User: How can a nanobody grip a largely helical surface where greasy side chains sit among acidic ones and a lysine? The target is an MmcQ-like protein from Zetaproteobacteria.

Target sequence: MNFQPNPTIEALVLAKKGAEKSYPFGPDAAVYKVKGKMFALMGSIGINLKCDPDEAIIYRSMFEGVTPAYHMNKEHWNSVTLNCDVPEDLIEKMINDSYQLVVAKLPKKDREHL

Starting nanobody: EVQLQESGGGLVQAGGSLRLSCAASGSLSRFSIIGWYRQAPGKQREVVAVIIGESITAYVDSVKGRFTISRDNAKNTVYLQMNSLKPEDTAVYYCNVRYRDEPGRKEWGKGTLVTVSS

The two are predicted to dock like this:
Amino acid sequence: MNFQPNPTIEALVLAKKGAEKSYPFGPDAAVYKVKGKMFALMGSIGINLKCDPDEAIIYRSMFEGVTPAYHMNKEHWNSVTLNCDVPEDLIEKMINDSYQLVVAKLPKKDREHL
Amino acid sequence: EVQLQESGGGLVQAGGSLRLSCAASGSLSRFSIIGWYRQAPGKQREVVAVIIGESITAYVDSVKGRFTISRDNAKNTVYLQMNSLKPEDTAVYYCNVRYRDEPGRKEWGKGTLVTVSS
Repeated sequence: MNFQPNPTIEALVLAKKGAEKSYPFGPDAAVYKVKGKMFALMGSIGINLKCDPDEAIIYRSMFEGVTPAYHMNKEHWNSVTLNCDVPEDLIEKMINDSYQLVVAKLPKKDREHL
Repeated sequence: EVQLQESGGGLVQAGGSLRLSCAASGSLSRFSIIGWYRQAPGKQREVVAVIIGESITAYVDSVKGRFTISRDNAKNTVYLQMNSLKPEDTAVYYCNVRYRDEPGRKEWGKGTLVTVSS
């Protein structure tokens, strides 16, 4: 079965300035980077996004579709299950926040070229 | 820093209702998450209800269908309508906000006591 990113959610990810898609781990997960740093990873059932740790706890408390991202940095990646109880406008917010968290840690020269 | 002041707590019989208010000293548009938490005696503070962004609301299972969080942007005030109250809802209720533009930055109110008698 060929993996295809969810087209509605992918459009939100790719709208982020400087977003670039690749498949560094093979065809079953799309990785989205800004200036070489991952801010999203989409697989068949969900999208992994960076999150403030305290906000991550809130989302996991409130939504069955938000769980800790397996194999990701303990600094706070969530797995967001698509087509579950997480509304699309919250998924969009979480994409924007993940992007901003990654951009905030970029070197100044890279931030300036966005 | 924004200041938060809760009000509306008190003593109520089981099955009753209360409305909590949290008045903020500035615009609610500054916050990414606004929430109500509660702390029962001897327990850890826990989240009860949140507004994420302008209008996305969420609740813990124990209060779904009974509690409603809302906001009035003109009054810079957040509300928690609590219906069908149970003795286990007895706690100090706290308002909390998290800033949109500064991840990790948050402010707490001083809390308001809710006591539900059986």

Expert: It has to cover nonpolar surface without stranding charges away from water or a partner. All structures and binding changes here are computed by a model, not measured. Numbering runs sequentially along each chain, without an antibody scheme.

At the start, binder I33 in CDR1, V50, I52, I56 and A58 in CDR2, and framework V47 and V60 lie against a patch that includes target I58, Y59, M62, F63 and L90. In CDR3, R98 and K106 form salt bridges with target D54. Every mutation is in the binder, and each candidate is compared with the current lead, initially this sequence.

User: Does A58→V in CDR2 improve predicted binding?

Expert: No, predicted binding falls sharply. Alanine rests against target M62 and F63. Valine keeps only M62, and binder V60 loses its hold on that methionine, although R98 picks up target E55. The branched side chain may be too bulky for this spot.

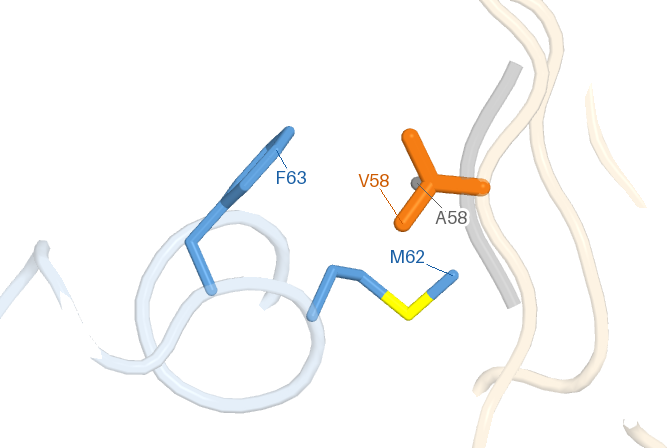
A58→V beside target M62 and F63, with the old side chain gray, the new one orange and target residues blue. These views use one predicted model apiece and draw its polar contacts as dashes; the discussion ignores those that don't recur across predictions.

User: Rate S32→R in CDR1 as positive, negative or null for predicted affinity.

Expert: Positive, most likely. Serine only grazes target E55 and K93, while arginine lies along E55 and forms salt bridges with it and target D97. In this setting those pairings seem to outweigh the nearby positive charge of K93. This becomes the current lead.

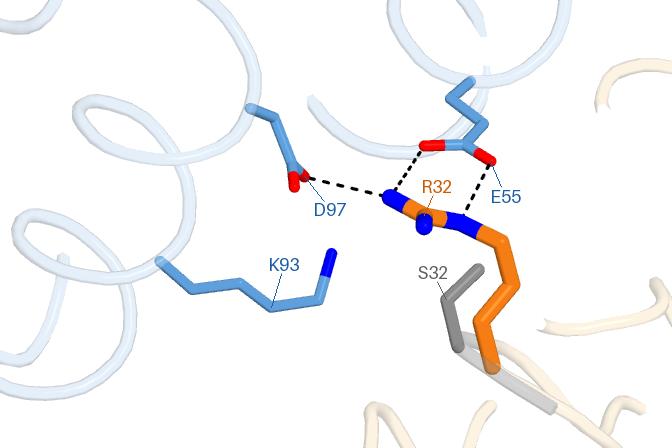
S32→R with target E55, K93 and D97.

User: Is R32→D/R98→H likely to harm binding?

Expert: Yes, it is predicted to be harmful. Aspartate pairs with target K93 but faces like charges at E55 and D97, the arginine's former partners. In CDR3, position 98 moves from target I58 to D54 and E55. Making the binder less positive beside these acids plausibly hurts, though the two effects can't be separated here.

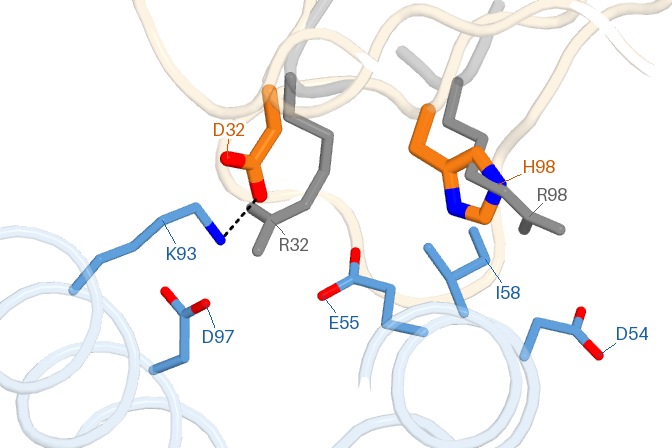
R32→D/R98→H with target D54, E55, I58, K93 and D97.

User: Does Y59→R in the binder's CDR2 compromise binding relative to the current lead?

Expert: No, the predictions roughly match. Tyrosine and arginine both just brush target M62, so this side chain probably contributes little. The lead keeps its tyrosine.

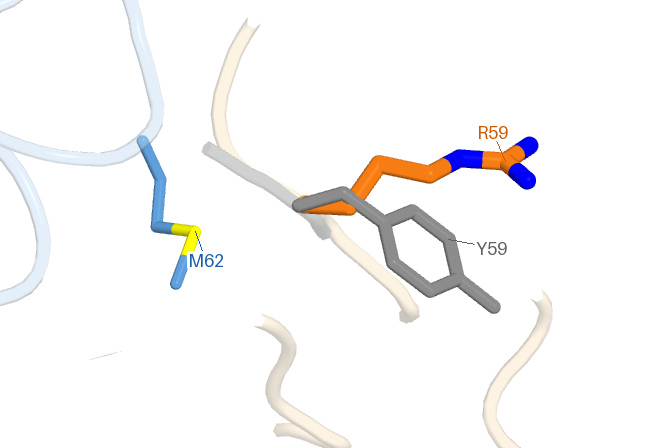
Binder Y59→R near target M62.

User: Does the CDR2 variant I52→L/I56→Y retain less affinity?

Expert: Yes, far less is predicted. Leucine keeps target Y59 and L90 but misses K93. Tyrosine leaves target D89 and L90 for F63, which binder A58 stops touching. Both replacements are largely nonpolar, so shape may be the trouble, but neither can be blamed individually.

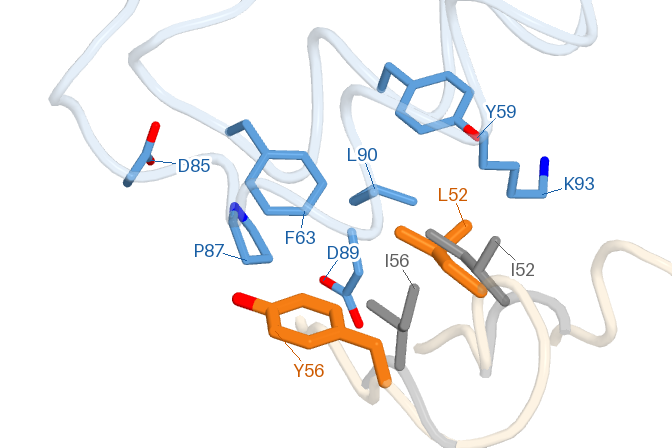
I52→L/I56→Y with target Y59, F63, D89, L90 and K93.

User: Does I56→E make the nanobody bind better?

Expert: No, it is predicted to bind much worse. Isoleucine lies against target D89 and L90, whereas glutamate finds no stable partner, and binder I52 loses target K93. A carboxylate is probably a poor neighbor for both an aspartate and a leucine.

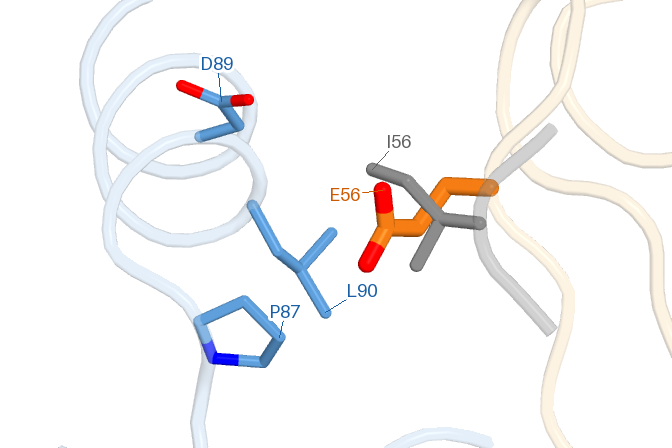
I56→E near target P87, D89 and L90.

User: How would you rate A58→H for affinity?

Expert: Negative, according to the model. Histidine holds target M62 but not F63, and the nanobody shifts position. Binder R98 gains a salt bridge with target D52, while V47 comes off M62 and I52 off K93. As with valine, a larger side chain seems hard to accommodate.

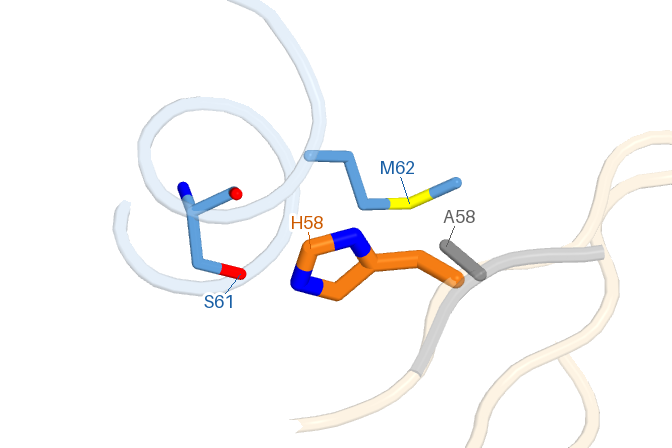
A58→H beside target S61 and M62, with the old binder laid onto the new pose.

User: Is R32→M likely to be harmful?

Expert: Yes, binding is expected to weaken. Methionine gives up the salt bridges to target E55 and D97 and settles against L90 and K93. The pose moves: binder R98 pairs with target D52 and E55, but I56 loses D89 and L90, and I52 loses K93. Disturbing CDR2 may matter as much as removing the charge.

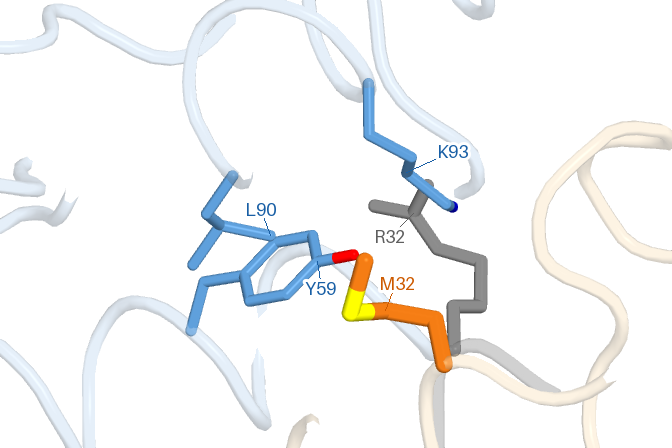
R32→M with target Y59, L90 and K93, the old binder laid onto the new pose.

User: Does I52→Y compromise binding?

Expert: Yes, severely in the prediction. Tyrosine touches target Y59, L90 and K93 just as isoleucine does, so the contacts don't explain the drop. The ring may simply fit less comfortably.

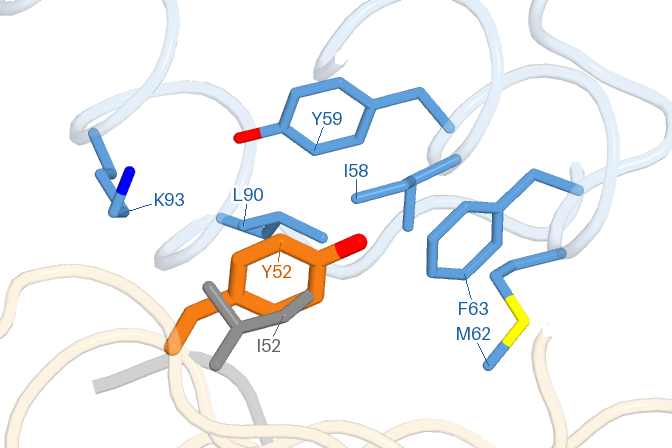
I52→Y among target Y59, M62, F63, L90 and K93.

User: Does I56→Y on its own retain less affinity than the current lead?

Expert: Yes, it is predicted to retain less. Tyrosine keeps target L90 but lets go of D89, and binder V50 gains target I58. A rigid ring seems less suited here than an aliphatic chain. The loss is smaller than with I52→L alongside, suggesting that the leucine added to the harm.

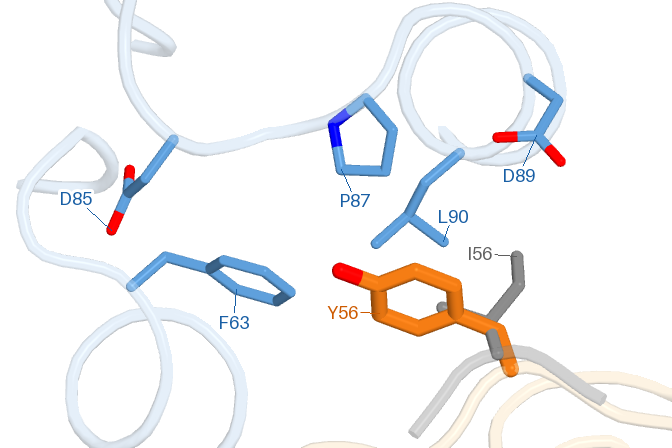
I56→Y with target F63, P87, D89 and L90.

User: Does R32→M/Y59→F improve binding?

Expert: No, modelled binding goes down. Methionine exchanges the bridges to target E55 and D97 for contact with K93, and binder I56 again leaves target D89 and L90. Phenylalanine, like tyrosine, only skims target M62. The result resembles R32→M alone, making methionine the likelier cause.

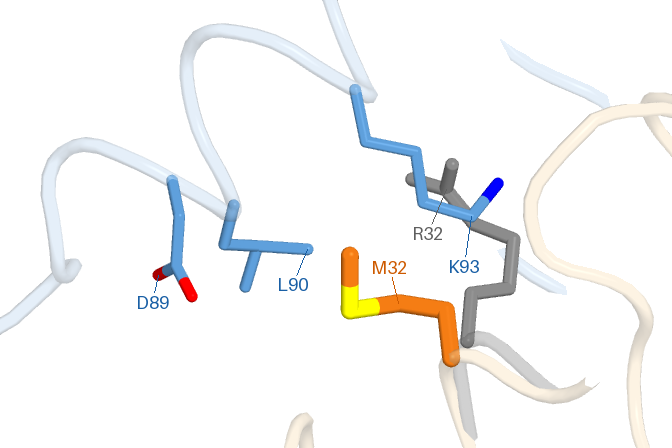
R32→M near target D89, L90 and K93, with the old binder laid onto the new pose.

User: Rate P103→I in CDR3: positive, negative or null?

Expert: Positive, the model predicts. Proline has no lasting contact, whereas isoleucine reaches target D52, D97 and L101, and binder V50 gains target I58. Covering the leucine with a nonpolar side chain probably extends the interface, and removing proline may help the loop adjust. The current lead now carries R32 and I103.

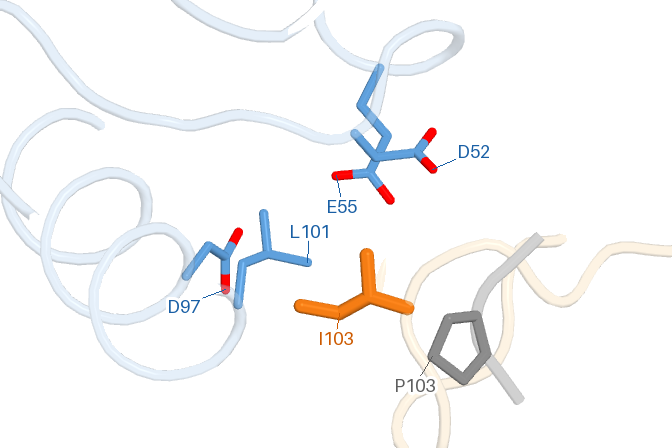
P103→I with target D52, E55, D97 and L101.

User: Is A58→S likely to harm binding?

Expert: Yes, the predicted harm is large. Serine still touches target M62 and F63, and the contact that disappears is elsewhere, between binder I103 and target D52. That hardly explains such a drop, but a hydroxyl may be costly to bury against methionine and phenylalanine. With valine and histidine, this suggests the position needs to be both small and nonpolar.

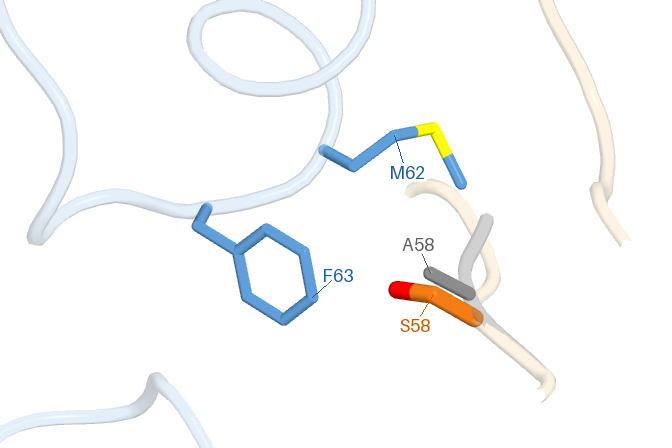
A58→S beside target M62 and F63.

User: Does I34→L/G53→L compromise binding?

Expert: No, it about equals the current lead in the model. Position 34 in CDR1 stays clear of the target with either residue. In CDR2, leucine leans on target K93, which glycine scarcely reaches, but the extra contact brings no evident benefit to the pair. Neither mutation is kept.

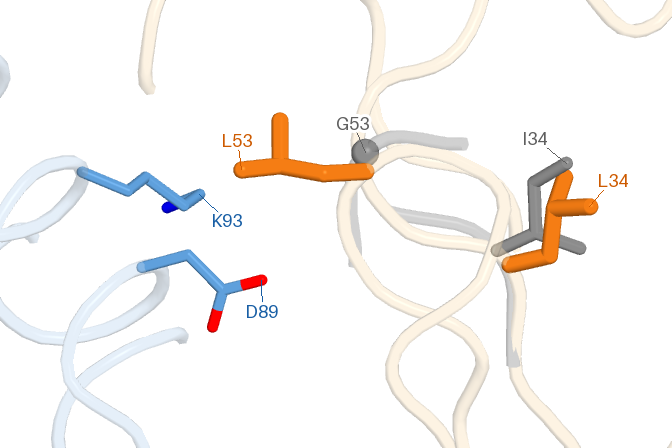
I34→L/G53→L, with target D89 and K93 drawn.

User: Does R98→H by itself retain less affinity?

Expert: Yes, computed affinity is lower. In the current lead, arginine forms salt bridges with target D52 and D54 and lies against E55. Histidine, shorter and mostly uncharged, merely touches D54. This acidic cluster appears to favor a long, positive side chain.

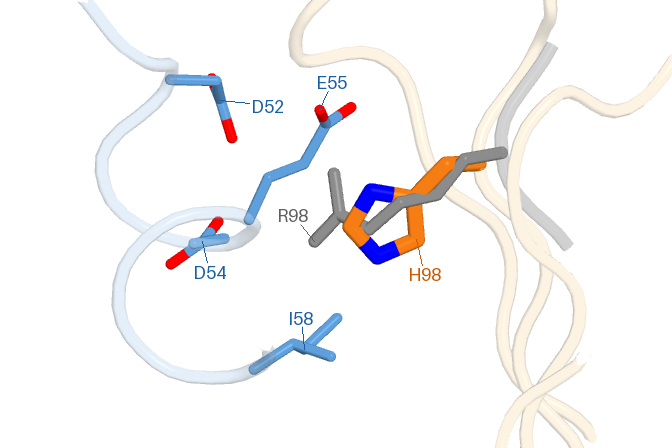
R98→H with target D52, D54, E55 and I58.

User: Does I56→M/Y59→L make it bind better?

Expert: No, predicted binding stays about the same. Methionine preserves isoleucine's contacts with target D89 and L90, and leucine at 59 remains at the fringe of target M62. A flexible nonpolar chain seems able to do what glutamate and tyrosine cannot at 56. The lead is unchanged.

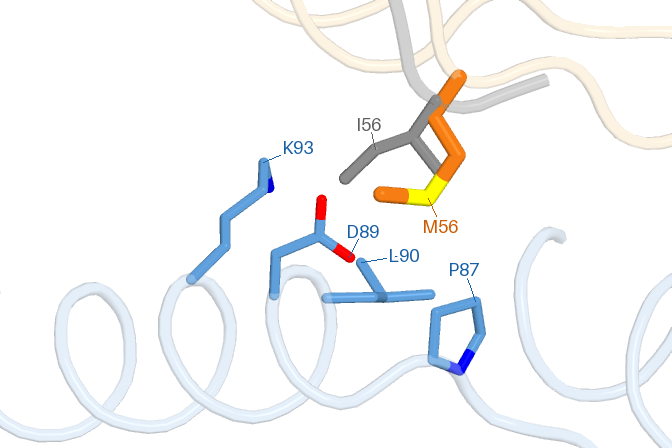
I56→M with target P87, D89, L90 and K93.

User: How does G104→Y/K106→Q in CDR3 rate for affinity?

Expert: Strongly negative, by prediction. Tyrosine packs against target D52 and P53, where glycine only grazes D52. Glutamine abandons lysine's salt bridge with target D54, and binder R32 loses its bridge with target D97. Either the missing charge or the loss of a flexible glycine could be responsible.

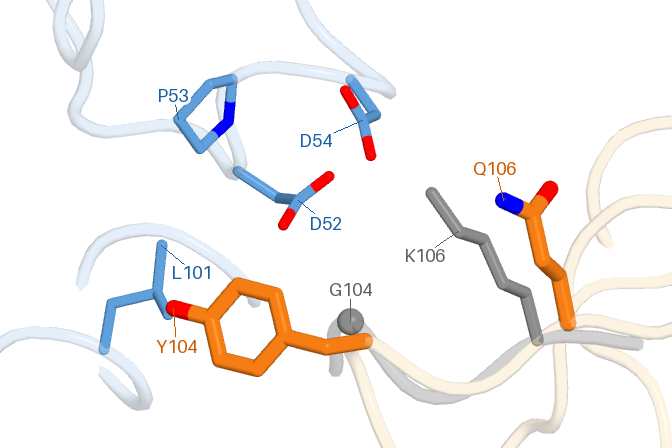
G104→Y/K106→Q with target D52, P53, D54 and L101.

User: Is I33→P in CDR1 likely to be harmful?

Expert: Yes, it is predicted to be very harmful. Isoleucine sits against target E55 in the current lead, but with proline the model finds no reliable binding arrangement, so new contacts can't be described. Proline restricts the backbone and lacks an amide hydrogen, which could distort CDR1.

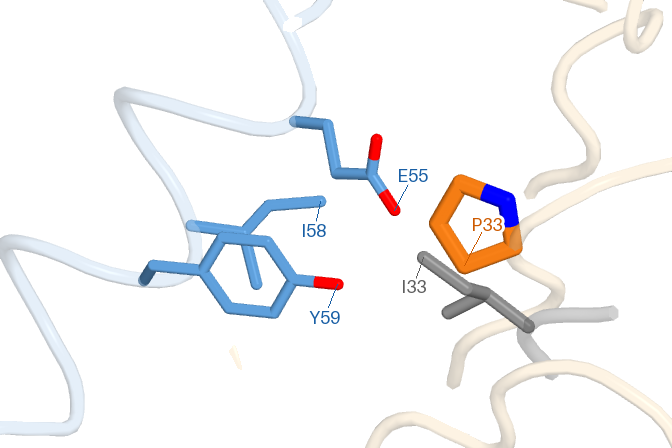
I33→P with target E55, I58 and Y59.

User: Does R32→S/E102→D compromise binding relative to the current lead?

Expert: No, it is a predicted improvement. Serine surrenders the bridges to target E55 and D97 and only brushes K93, while CDR3 position 102 makes no steady contact with either residue. Binder I33 regains target I58 and Y59, R98 switches a salt bridge from target D54 to E55, and I103 leaves target D52.

Arginine at 32 helped before I103 was present, so its value may depend on CDR3, or aspartate at 102 may more than offset its loss. The pair doesn't distinguish these possibilities. Both mutations are kept.

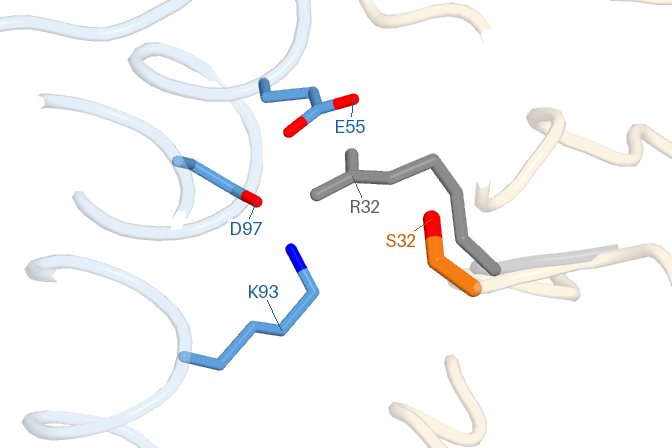
R32→S with target E55, K93 and D97.

User: Which design comes out best overall?

Expert: That last candidate, which differs from the start only by E102→D/P103→I. It is predicted to bind far better than the starting nanobody, and its interface is modelled with confidence.

Final sequence: EVQLQESGGGLVQAGGSLRLSCAASGSLSRFSIIGWYRQAPGKQREVVAVIIGESITAYVDSVKGRFTISRDNAKNTVYLQMNSLKPEDTAVYYCNVRYRDDIGRKEWGKGTLVTVSS

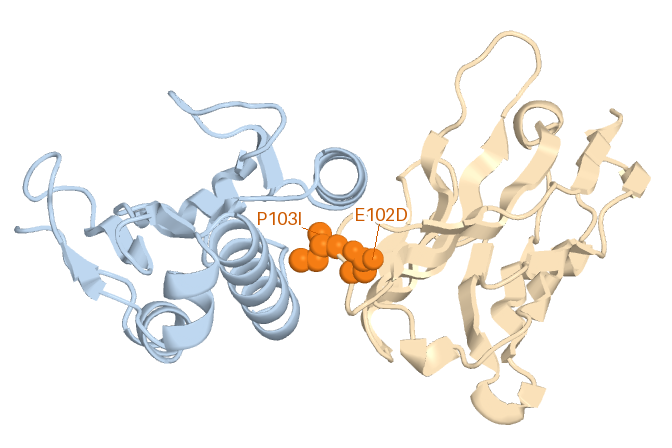
The final complex, with the target pale blue, the binder pale orange and side chains that differ from the start as orange spheres.

User: So what does this target want from a binder?

Expert: The predictions favor a close nonpolar fit with positive charges beside it. Binder I33 covers target E55, I58 and Y59, and I52 meets Y59, F63, L90 and K93. Binder V47, V50 and V60, never varied, gather around target M62. Position 58 does best as alanine against target M62 and F63, while 56 suits isoleucine, or apparently methionine, against D89 and L90.

In CDR3, the predictions favor isoleucine at 103, against target D97, Q100 and L101, and arginine at 98, paired with D52 and E55. Binder K106 pairs with target D54, though it was never changed alone. Position 32 works as arginine or serine depending on context, and binder position 59 seems tolerant.

The predictions argue against bulk or a hydroxyl at 58, tyrosine at 52 or 56, glutamate at 56, methionine at 32, proline at 33, and removing positive charge opposite the target's acidic cluster.